Side-chain choices for a nanobody against a Pseudomonadota exonuclease

A histidine on a helix marks this site on the target, an exonuclease from Pseudomonadota. The starting nanobody hydrogen-bonds to it through the backbone of CDR3, the longest of its three binding loops. All structures and outcomes here are computed rather than measured, so real binding may differ.

Target sequence: MSSLAAATPTAPPPAPSSAPHPAPPTILDIEASGFGLGSYPIEIGFVTSEGQPWCSLVRPERDWQHWDPQAAQVHGITREQLLRHGRSSGDIAALLNDRLGGQTVYSDAWAHDYAWLARLFDVAGCSPHFKLDNLRALLTDAQAARWHEVKRSVALRLGLQRHRASADARLLQQTYLAVQPGQRAAA

Starting nanobody: QVQLVETGGGLVQPGGSLRLSCTASGFTFQSYVMRWVRQAPGKGLEWLSGINDDGDSTTYADSVKGRFTISRDNAKNTLYLQMNSLQPDDTAVYFCAATWGSKIAAGGGVQGIDYWGQGTQVTVSS

Backbone model:
Amino acid sequence: MSSLAAATPTAPPPAPSSAPHPAPPTILDIEASGFGLGSYPIEIGFVTSEGQPWCSLVRPERDWQHWDPQAAQVHGITREQLLRHGRSSGDIAALLNDRLGGQTVYSDAWAHDYAWLARLFDVAGCSPHFKLDNLRALLTDAQAARWHEVKRSVALRLGLQRHRASADARLLQQTYLAVQPGQRAAA
Amino acid sequence: QVQLVETGGGLVQPGGSLRLSCTASGFTFQSYVMRWVRQAPGKGLEWLSGINDDGDSTTYADSVKGRFTISRDNAKNTLYLQMNSLQPDDTAVYFCAATWGSKIAAGGGVQGIDYWGQGTQVTVSS
């Protein structure tokens, strides 16, 4: 499975104020059959540092039978939709490695997303070629304290209606940009 | 100073109800997902329920599903646990817990908790 190295702040000193700002983080988000033992990924999405979104439903394995009705009320996805329209774990793992290989990719629920990602890659029979790290590690304490307020403001500007993994990833990326000093998220 | 303070515990007869409250201070409550966790005498920590930052997604352990209801009031910085149909096996110290972010813990665990309350005792006995 992927290396679980903590993101060490070994980055170079901040660029001078006239230099280009660092690229936005690549964000990954996972929707699951629910929370709890036996839960599995049902949708995976990401947005690249260039702003390119990607999303796919996950075809459940035969023995992936967990289903939480409370989670389903939020994500709106049925197991039938997953069986009919989901991509295999192998296809998804290959696409993730192709698109994200060599990168550190961020999540606001690292431990949960790591566990769901690990289930997918285990079935696929390969290892992630990217690192998944906690988005919190990119924020100062002050930014983290403002996170919810800024996230709500960004969500309203973007007009988000559904809790789809790529839309959630985009929301997180835009919230990251909006909490940075002197920067505003693209509408 | 970060504080999570649970109230509403006490002694109740089997079949009874209690409502626990957890009041937060010293941090931006809305930036945190919240959980309820309990510890029965001589046992480890047991995750019971979680609620996301906006309060529109909740999860429950099978042992309490249908009997317990988690909710939050972000305007009052308060987390709640309504406990119905209490049984002696529910006797424990109940803790609220906070984790930065927007997702509820997968697997119903206690991993990644940033802040813990001090706990409130619930005793269910005849």

Numbering runs sequentially along each chain, not by an antibody scheme. Every change is made to the incumbent, the best nanobody so far, which gives way only to a variant predicted to bind better.

Problem. What is T59Y likely to do to binding?

Solution. Likely nothing, and the starting design remains the incumbent. Threonine at this CDR2 position already rests against target F35. Tyrosine does the same, and its larger ring finds no new partner.

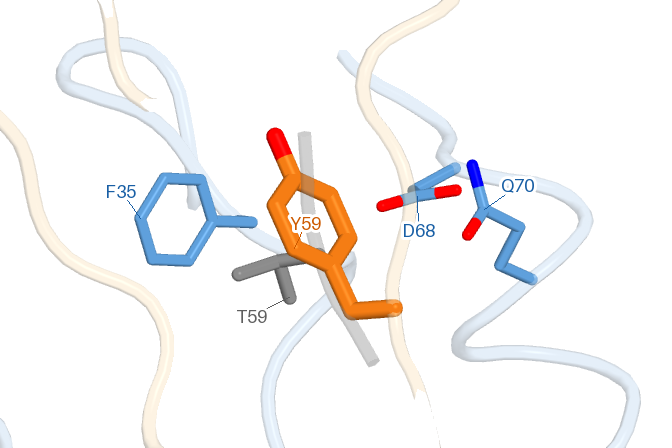
T59Y is shown with the old side chain gray, the new one orange, and target F35, D68 and Q70 blue. Only one of the repeated predictions is pictured each time, with dashes for its possible hydrogen bonds; only those that persist from model to model count as bonds in the text.

Problem. Would S102W be considered an affinity-maturing change?

Solution. No, predicted affinity falls sharply. This CDR3 serine hydrogen-bonds to target D108 and K151, whereas the tryptophan variant cannot be placed reliably. A bulky ring probably does not fit where a small hydroxyl meets charged neighbours.

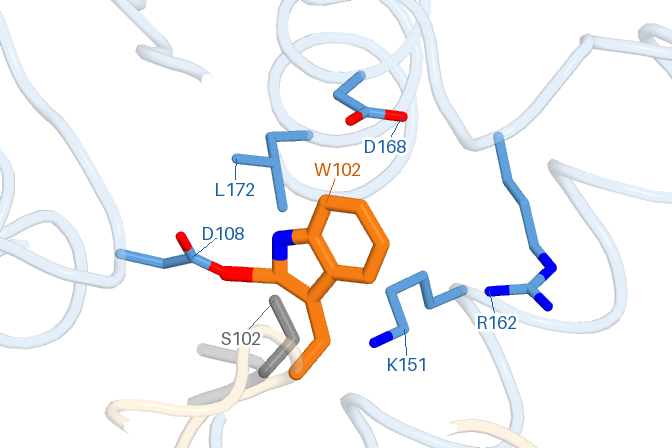
S102W is shown with target D108, K151 and R162.

Problem. Does K103S strengthen or weaken the complex with the target?

Solution. It strengthens the modelled complex, and this variant becomes the incumbent. The CDR3 lysine forms salt bridges with target D29 and D113 and a hydrogen bond to the backbone of target I30. Serine only grazes target D108 and A109, but the nanobody shifts: its S102 settles against target K151, its A105 meets target W116, and its G108 backbone bonds to the target histidine, H112. The new seating apparently outweighs the lost salt bridges.

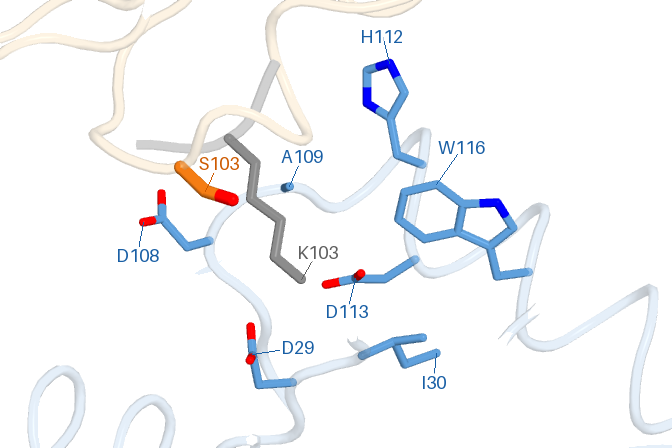
K103S is shown with target D29, D108, A109 and D113.

Problem. What is D53T likely to do to binding?

Solution. Likely diminish it. Either residue at this CDR2 position touches and hydrogen-bonds to target H148, so the local contacts do not explain the drop. The cost may lie in CDR3, where binder S103 gains bonds to target D108 but binder A105 loses its hold on target H112 and W116.

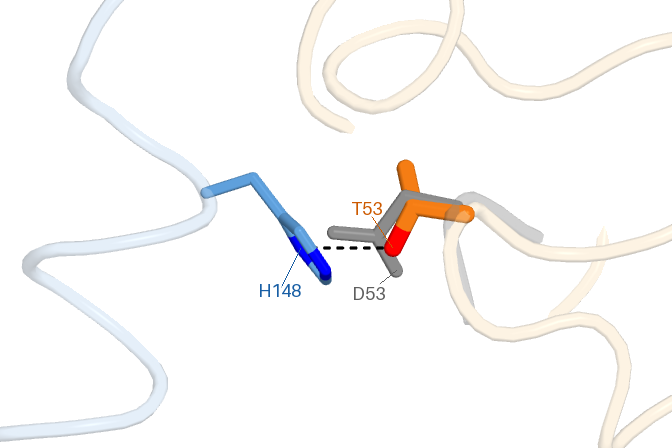
D53T is shown with target H148.

Problem. Would G112Y count as an affinity-maturing change?

Solution. No, it erodes predicted affinity. The CDR3 glycine scarcely reaches target A111, while tyrosine packs against it. The added contact does not account for a loss, but the loop may need glycine's backbone freedom.

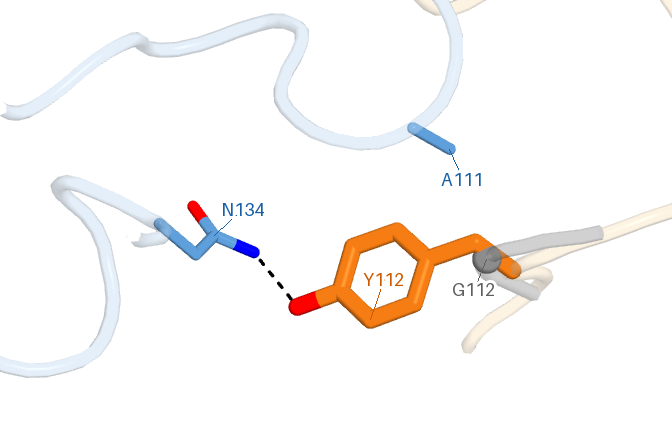
G112Y is shown with target A111 and N134.

Problem. Does W100V strengthen or weaken the complex?

Solution. It is predicted to weaken it greatly. This CDR3 tryptophan lies against target R136, L139, A144 and W147 and hydrogen-bonds to the backbone of target A144. With valine, no dependable binding arrangement emerges, presumably because it is too short to cover this broad, largely nonpolar patch.

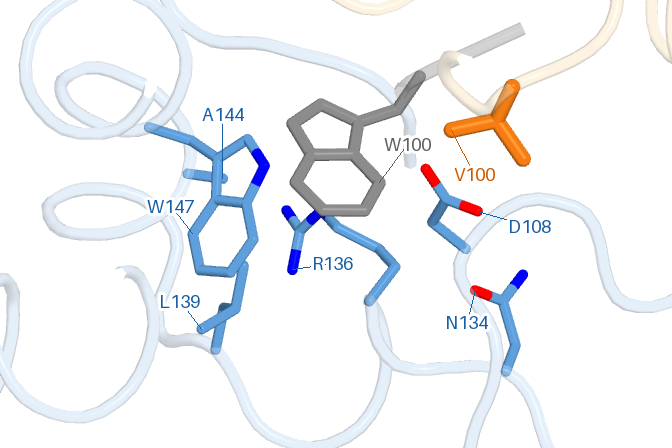
W100V is shown with target R136, L139, A144 and W147.

Problem. What is S57I likely to do to binding?

Solution. Likely enhance it, and the change joins K103S in the incumbent. Serine in CDR2 only brushes target V74, whereas isoleucine packs against target V74 and H163. Burying nonpolar surface is a plausible source of the gain, though binder S31 also acquires a hydrogen bond to the backbone of target A144.

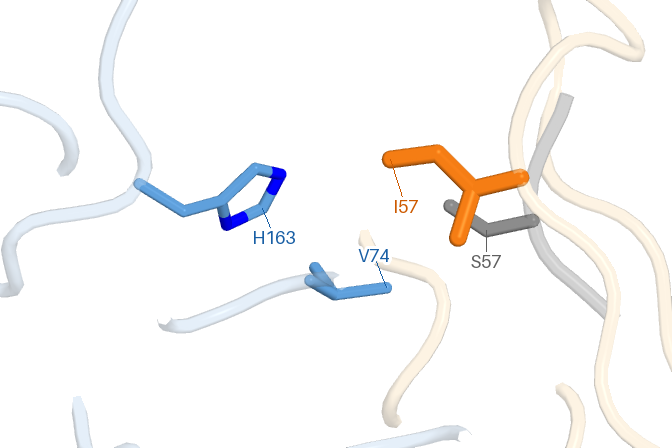
S57I is shown with target V74 and H163.

Problem. Would W100Y/Q111L be considered affinity-maturing?

Solution. No, expected affinity drops steeply, and the variant's position on the target is uncertain. Tyrosine offers a smaller ring to the patch around target W147, while leucine replaces a CDR3 glutamine that leans on target H112. The valine result casts suspicion on losing tryptophan, but neither change is isolated here.

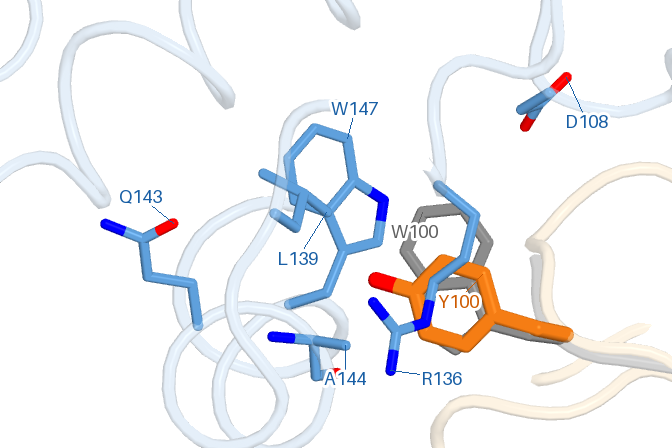
W100Y is shown with target R136, L139 and W147, the variant laid onto the earlier design's pose.

Problem. Does R35G/D54S strengthen or weaken the complex?

Solution. It weakens the predicted complex severely, leaving no trustworthy placement. Binder D54 in CDR2 hydrogen-bonds to target H148 and forms a salt bridge with target R152, a pairing that neutral serine cannot reproduce. Binder R35 in CDR1 hardly contacts target H112 but might support the nanobody's own loops. Either loss could be responsible.

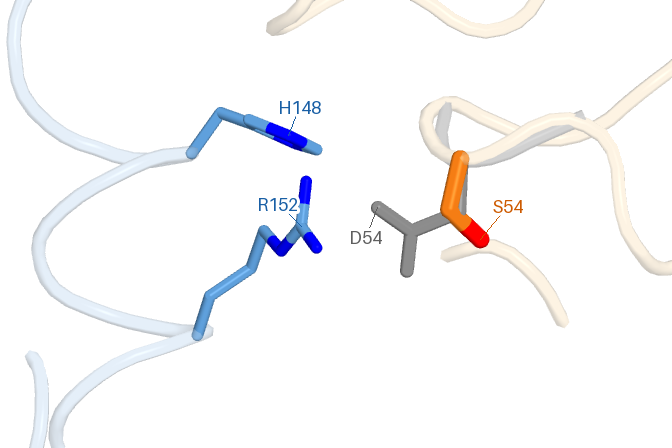
D54S is shown with target H148 and R152, the variant laid onto the earlier design's pose.

Problem. What is A105R/G107L likely to do to binding?

Solution. Likely enhance it, and both CDR3 changes enter the incumbent. Arginine keeps alanine's backbone bond to target H112 and its contact with target W116, then adds salt bridges to target D29, D108 and D113. Leucine lies against target F35, where glycine has no steady partner, and binder I104 now meets target V74. Some polar contacts elsewhere lapse, including the salt bridge from binder K65 to target D68. A cation suits the acidic cluster and leucine suits the aromatic ring, but this variant cannot divide the credit.

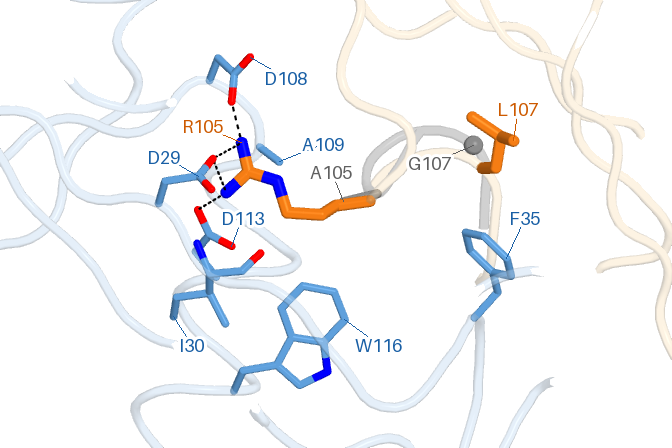
A105R/G107L is shown with target D29, F35, D108, D113 and W116.

Problem. Would G108Q be considered an affinity-maturing change?

Solution. No, computed affinity declines. Glutamine preserves this CDR3 position's backbone bond to target H112 and reaches target F35, but binder L107 loses contact with that ring. The polar newcomer seems to displace a better partner.

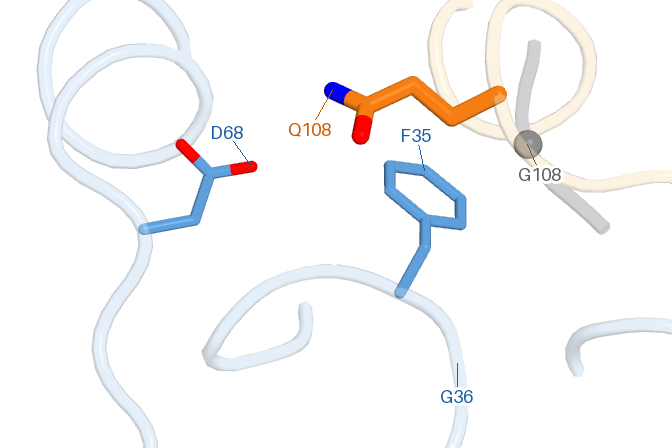
G108Q is shown with target F35, G36 and D68.

Problem. Does R105K strengthen or weaken the complex?

Solution. It is expected to do neither, so arginine stays. Lysine keeps the salt bridges to target D29 and D113, gives up the one to target D108, and bonds to the backbone of target I30. Either long, positive side chain appears to satisfy the cluster.

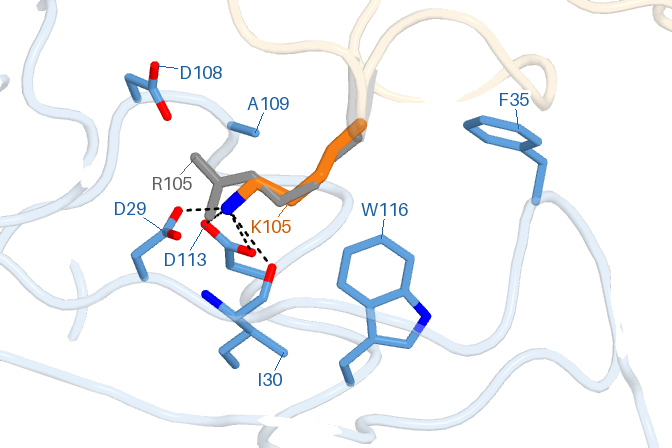
R105K is shown with target D29, I30, D108 and D113.

Problem. What is Q30F likely to do to binding?

Solution. Likely nothing. Both residues at this CDR1 position rest on target H148 and hydrogen-bond to it through their own backbone. That bond needs no particular side chain, which may explain the tolerance.

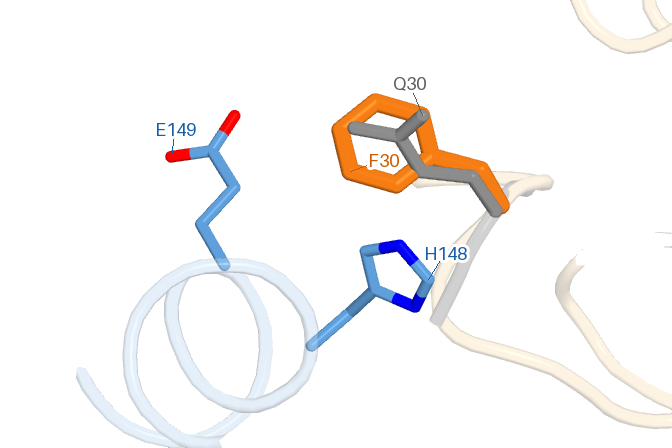
Q30F is shown with target H148 and E149.

Problem. Would G109S count as an affinity-maturing change?

Solution. No, it lowers predicted affinity. The CDR3 glycine just skims target G36, while serine hydrogen-bonds to target H112. Binder Q111, however, loses its packing against target A111 and H112, which may cost more than the new bond returns.

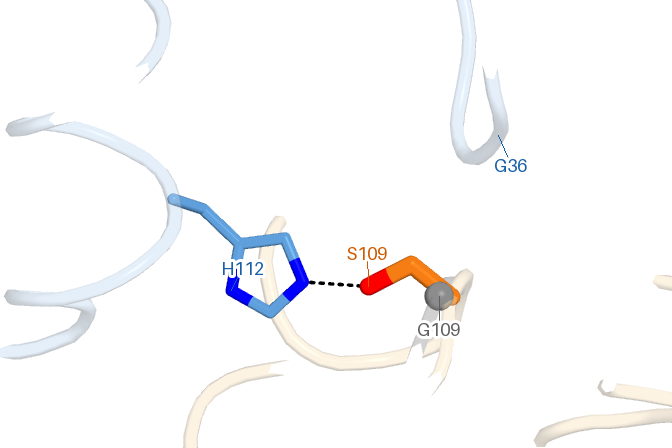
G109S is shown with target G36 and H112.

Problem. Does L107K strengthen or weaken the complex?

Solution. It weakens the modelled complex greatly. Lysine leaves leucine's place on target F35 for target H112 and the backbone of target D108, and binder R105 loses its salt bridge to that aspartate. Binder I104 also parts from target V74. Polar contacts gained elsewhere apparently cannot make up for the lost nonpolar packing and the disturbed arginine.

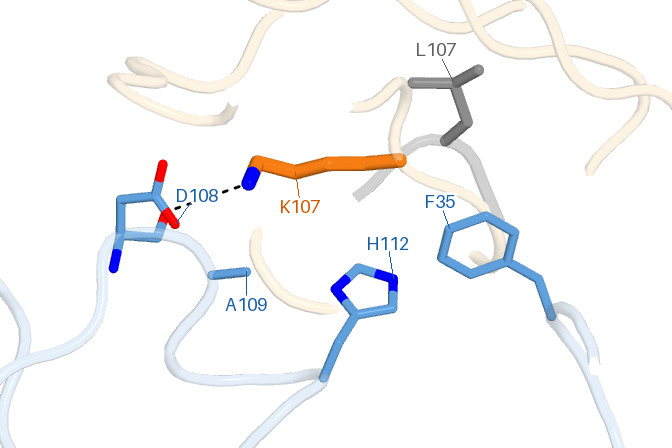
L107K is shown with target F35, D108 and H112.

Problem. What is R35N/R105L likely to do to binding?

Solution. Likely diminish it by a wide margin. Leucine retains the backbone bond to target H112 but cannot pair with the target's aspartates, and the nanobody moves on the site. Asparagine at binder position 35 gives up only a faint contact with target H112. The missing charge at binder position 105 is the more visible cause, though the other change may contribute.

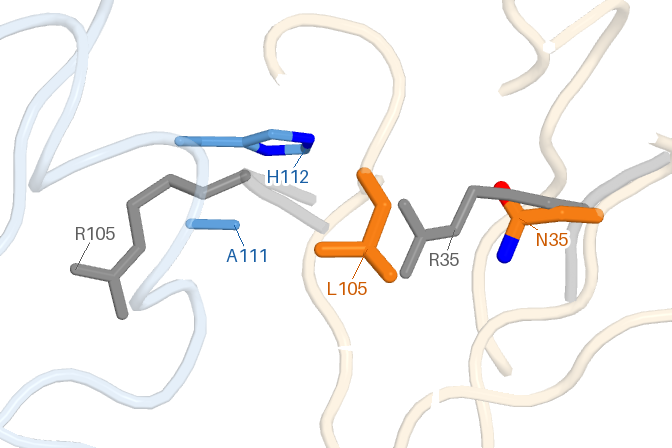
R35N/R105L is shown with target A111 and H112, the old binder laid onto the new pose.

Problem. Would G108S be considered an affinity-maturing change?

Solution. No, it erodes expected affinity. Like glutamine, serine keeps the backbone bond to target H112 and takes over target F35 from binder L107. Since a small side chain repeats the effect of a larger one, this position probably does best with none.

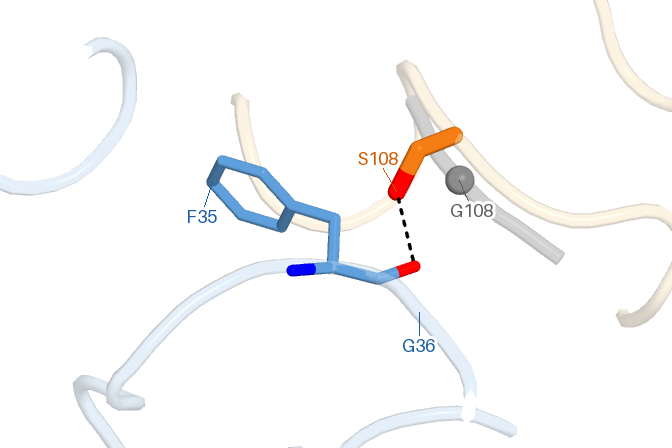
G108S is shown with target F35 and G36.

Problem. Does Q30S/W100F strengthen or weaken the complex?

Solution. It is predicted to weaken it. Phenylalanine still covers target R136, L139, A144 and W147, but lacks tryptophan's ring NH and loses the hydrogen bond to the backbone of target A144. Serine keeps little of glutamine's contact with target H148, and neighbouring binder S31 loses its bond to the backbone of target A145. Either change, or both, could explain the decline.

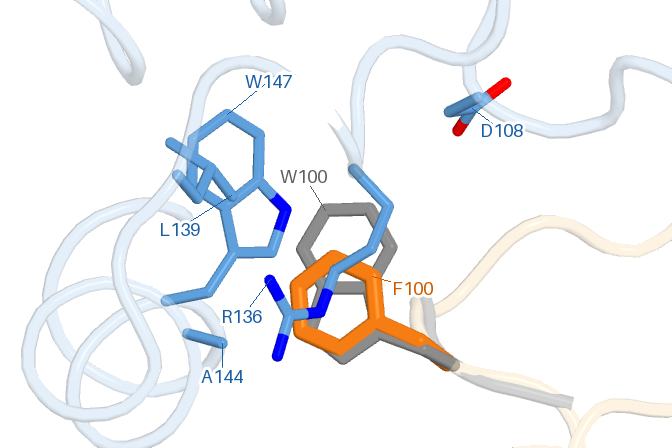
W100F is shown with target R136, L139, A144 and W147.

The best design overall carries S57I/K103S/A105R/G107L. It is predicted to bind far better than the start, and its interface is modelled with confidence.

Final nanobody: QVQLVETGGGLVQPGGSLRLSCTASGFTFQSYVMRWVRQAPGKGLEWLSGINDDGDITTYADSVKGRFTISRDNAKNTLYLQMNSLQPDDTAVYFCAATWGSSIRALGGVQGIDYWGQGTQVTVSS

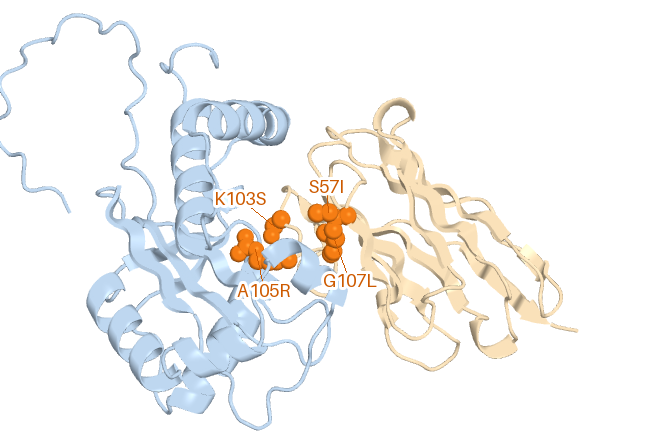
The whole final complex is shown with the target pale blue, the binder pale orange, and side chains that differ from the start as orange spheres.

Against this target, the predictions favor an interface carried mainly by the binder's CDR3. They favor tryptophan at 100 for the patch around target L139 and W147, a small polar residue at 102 beside target K151, and serine over lysine at 103. The acidic cluster around target D29 and D113 is best met by arginine or lysine at binder position 105, and target F35 by a nonpolar residue such as leucine at 107. In CDR2, they favor aspartate at 53 by target H148 and isoleucine over serine at 57, although that isoleucine is not among the final model's main contacts. Binder positions 30 and 59 tolerate aromatic replacements without predicted gain.

The predictions disfavor shrinking binder W100, adding bulk at 102, placing lysine at 107, or replacing the glycines at 108, 109 and 112. They also disfavor the paired changes that remove binder R35 along with D54 or R105. Throughout, a new contact seems worthwhile only if it outweighs what it disturbs, especially in the loop that runs past target H112.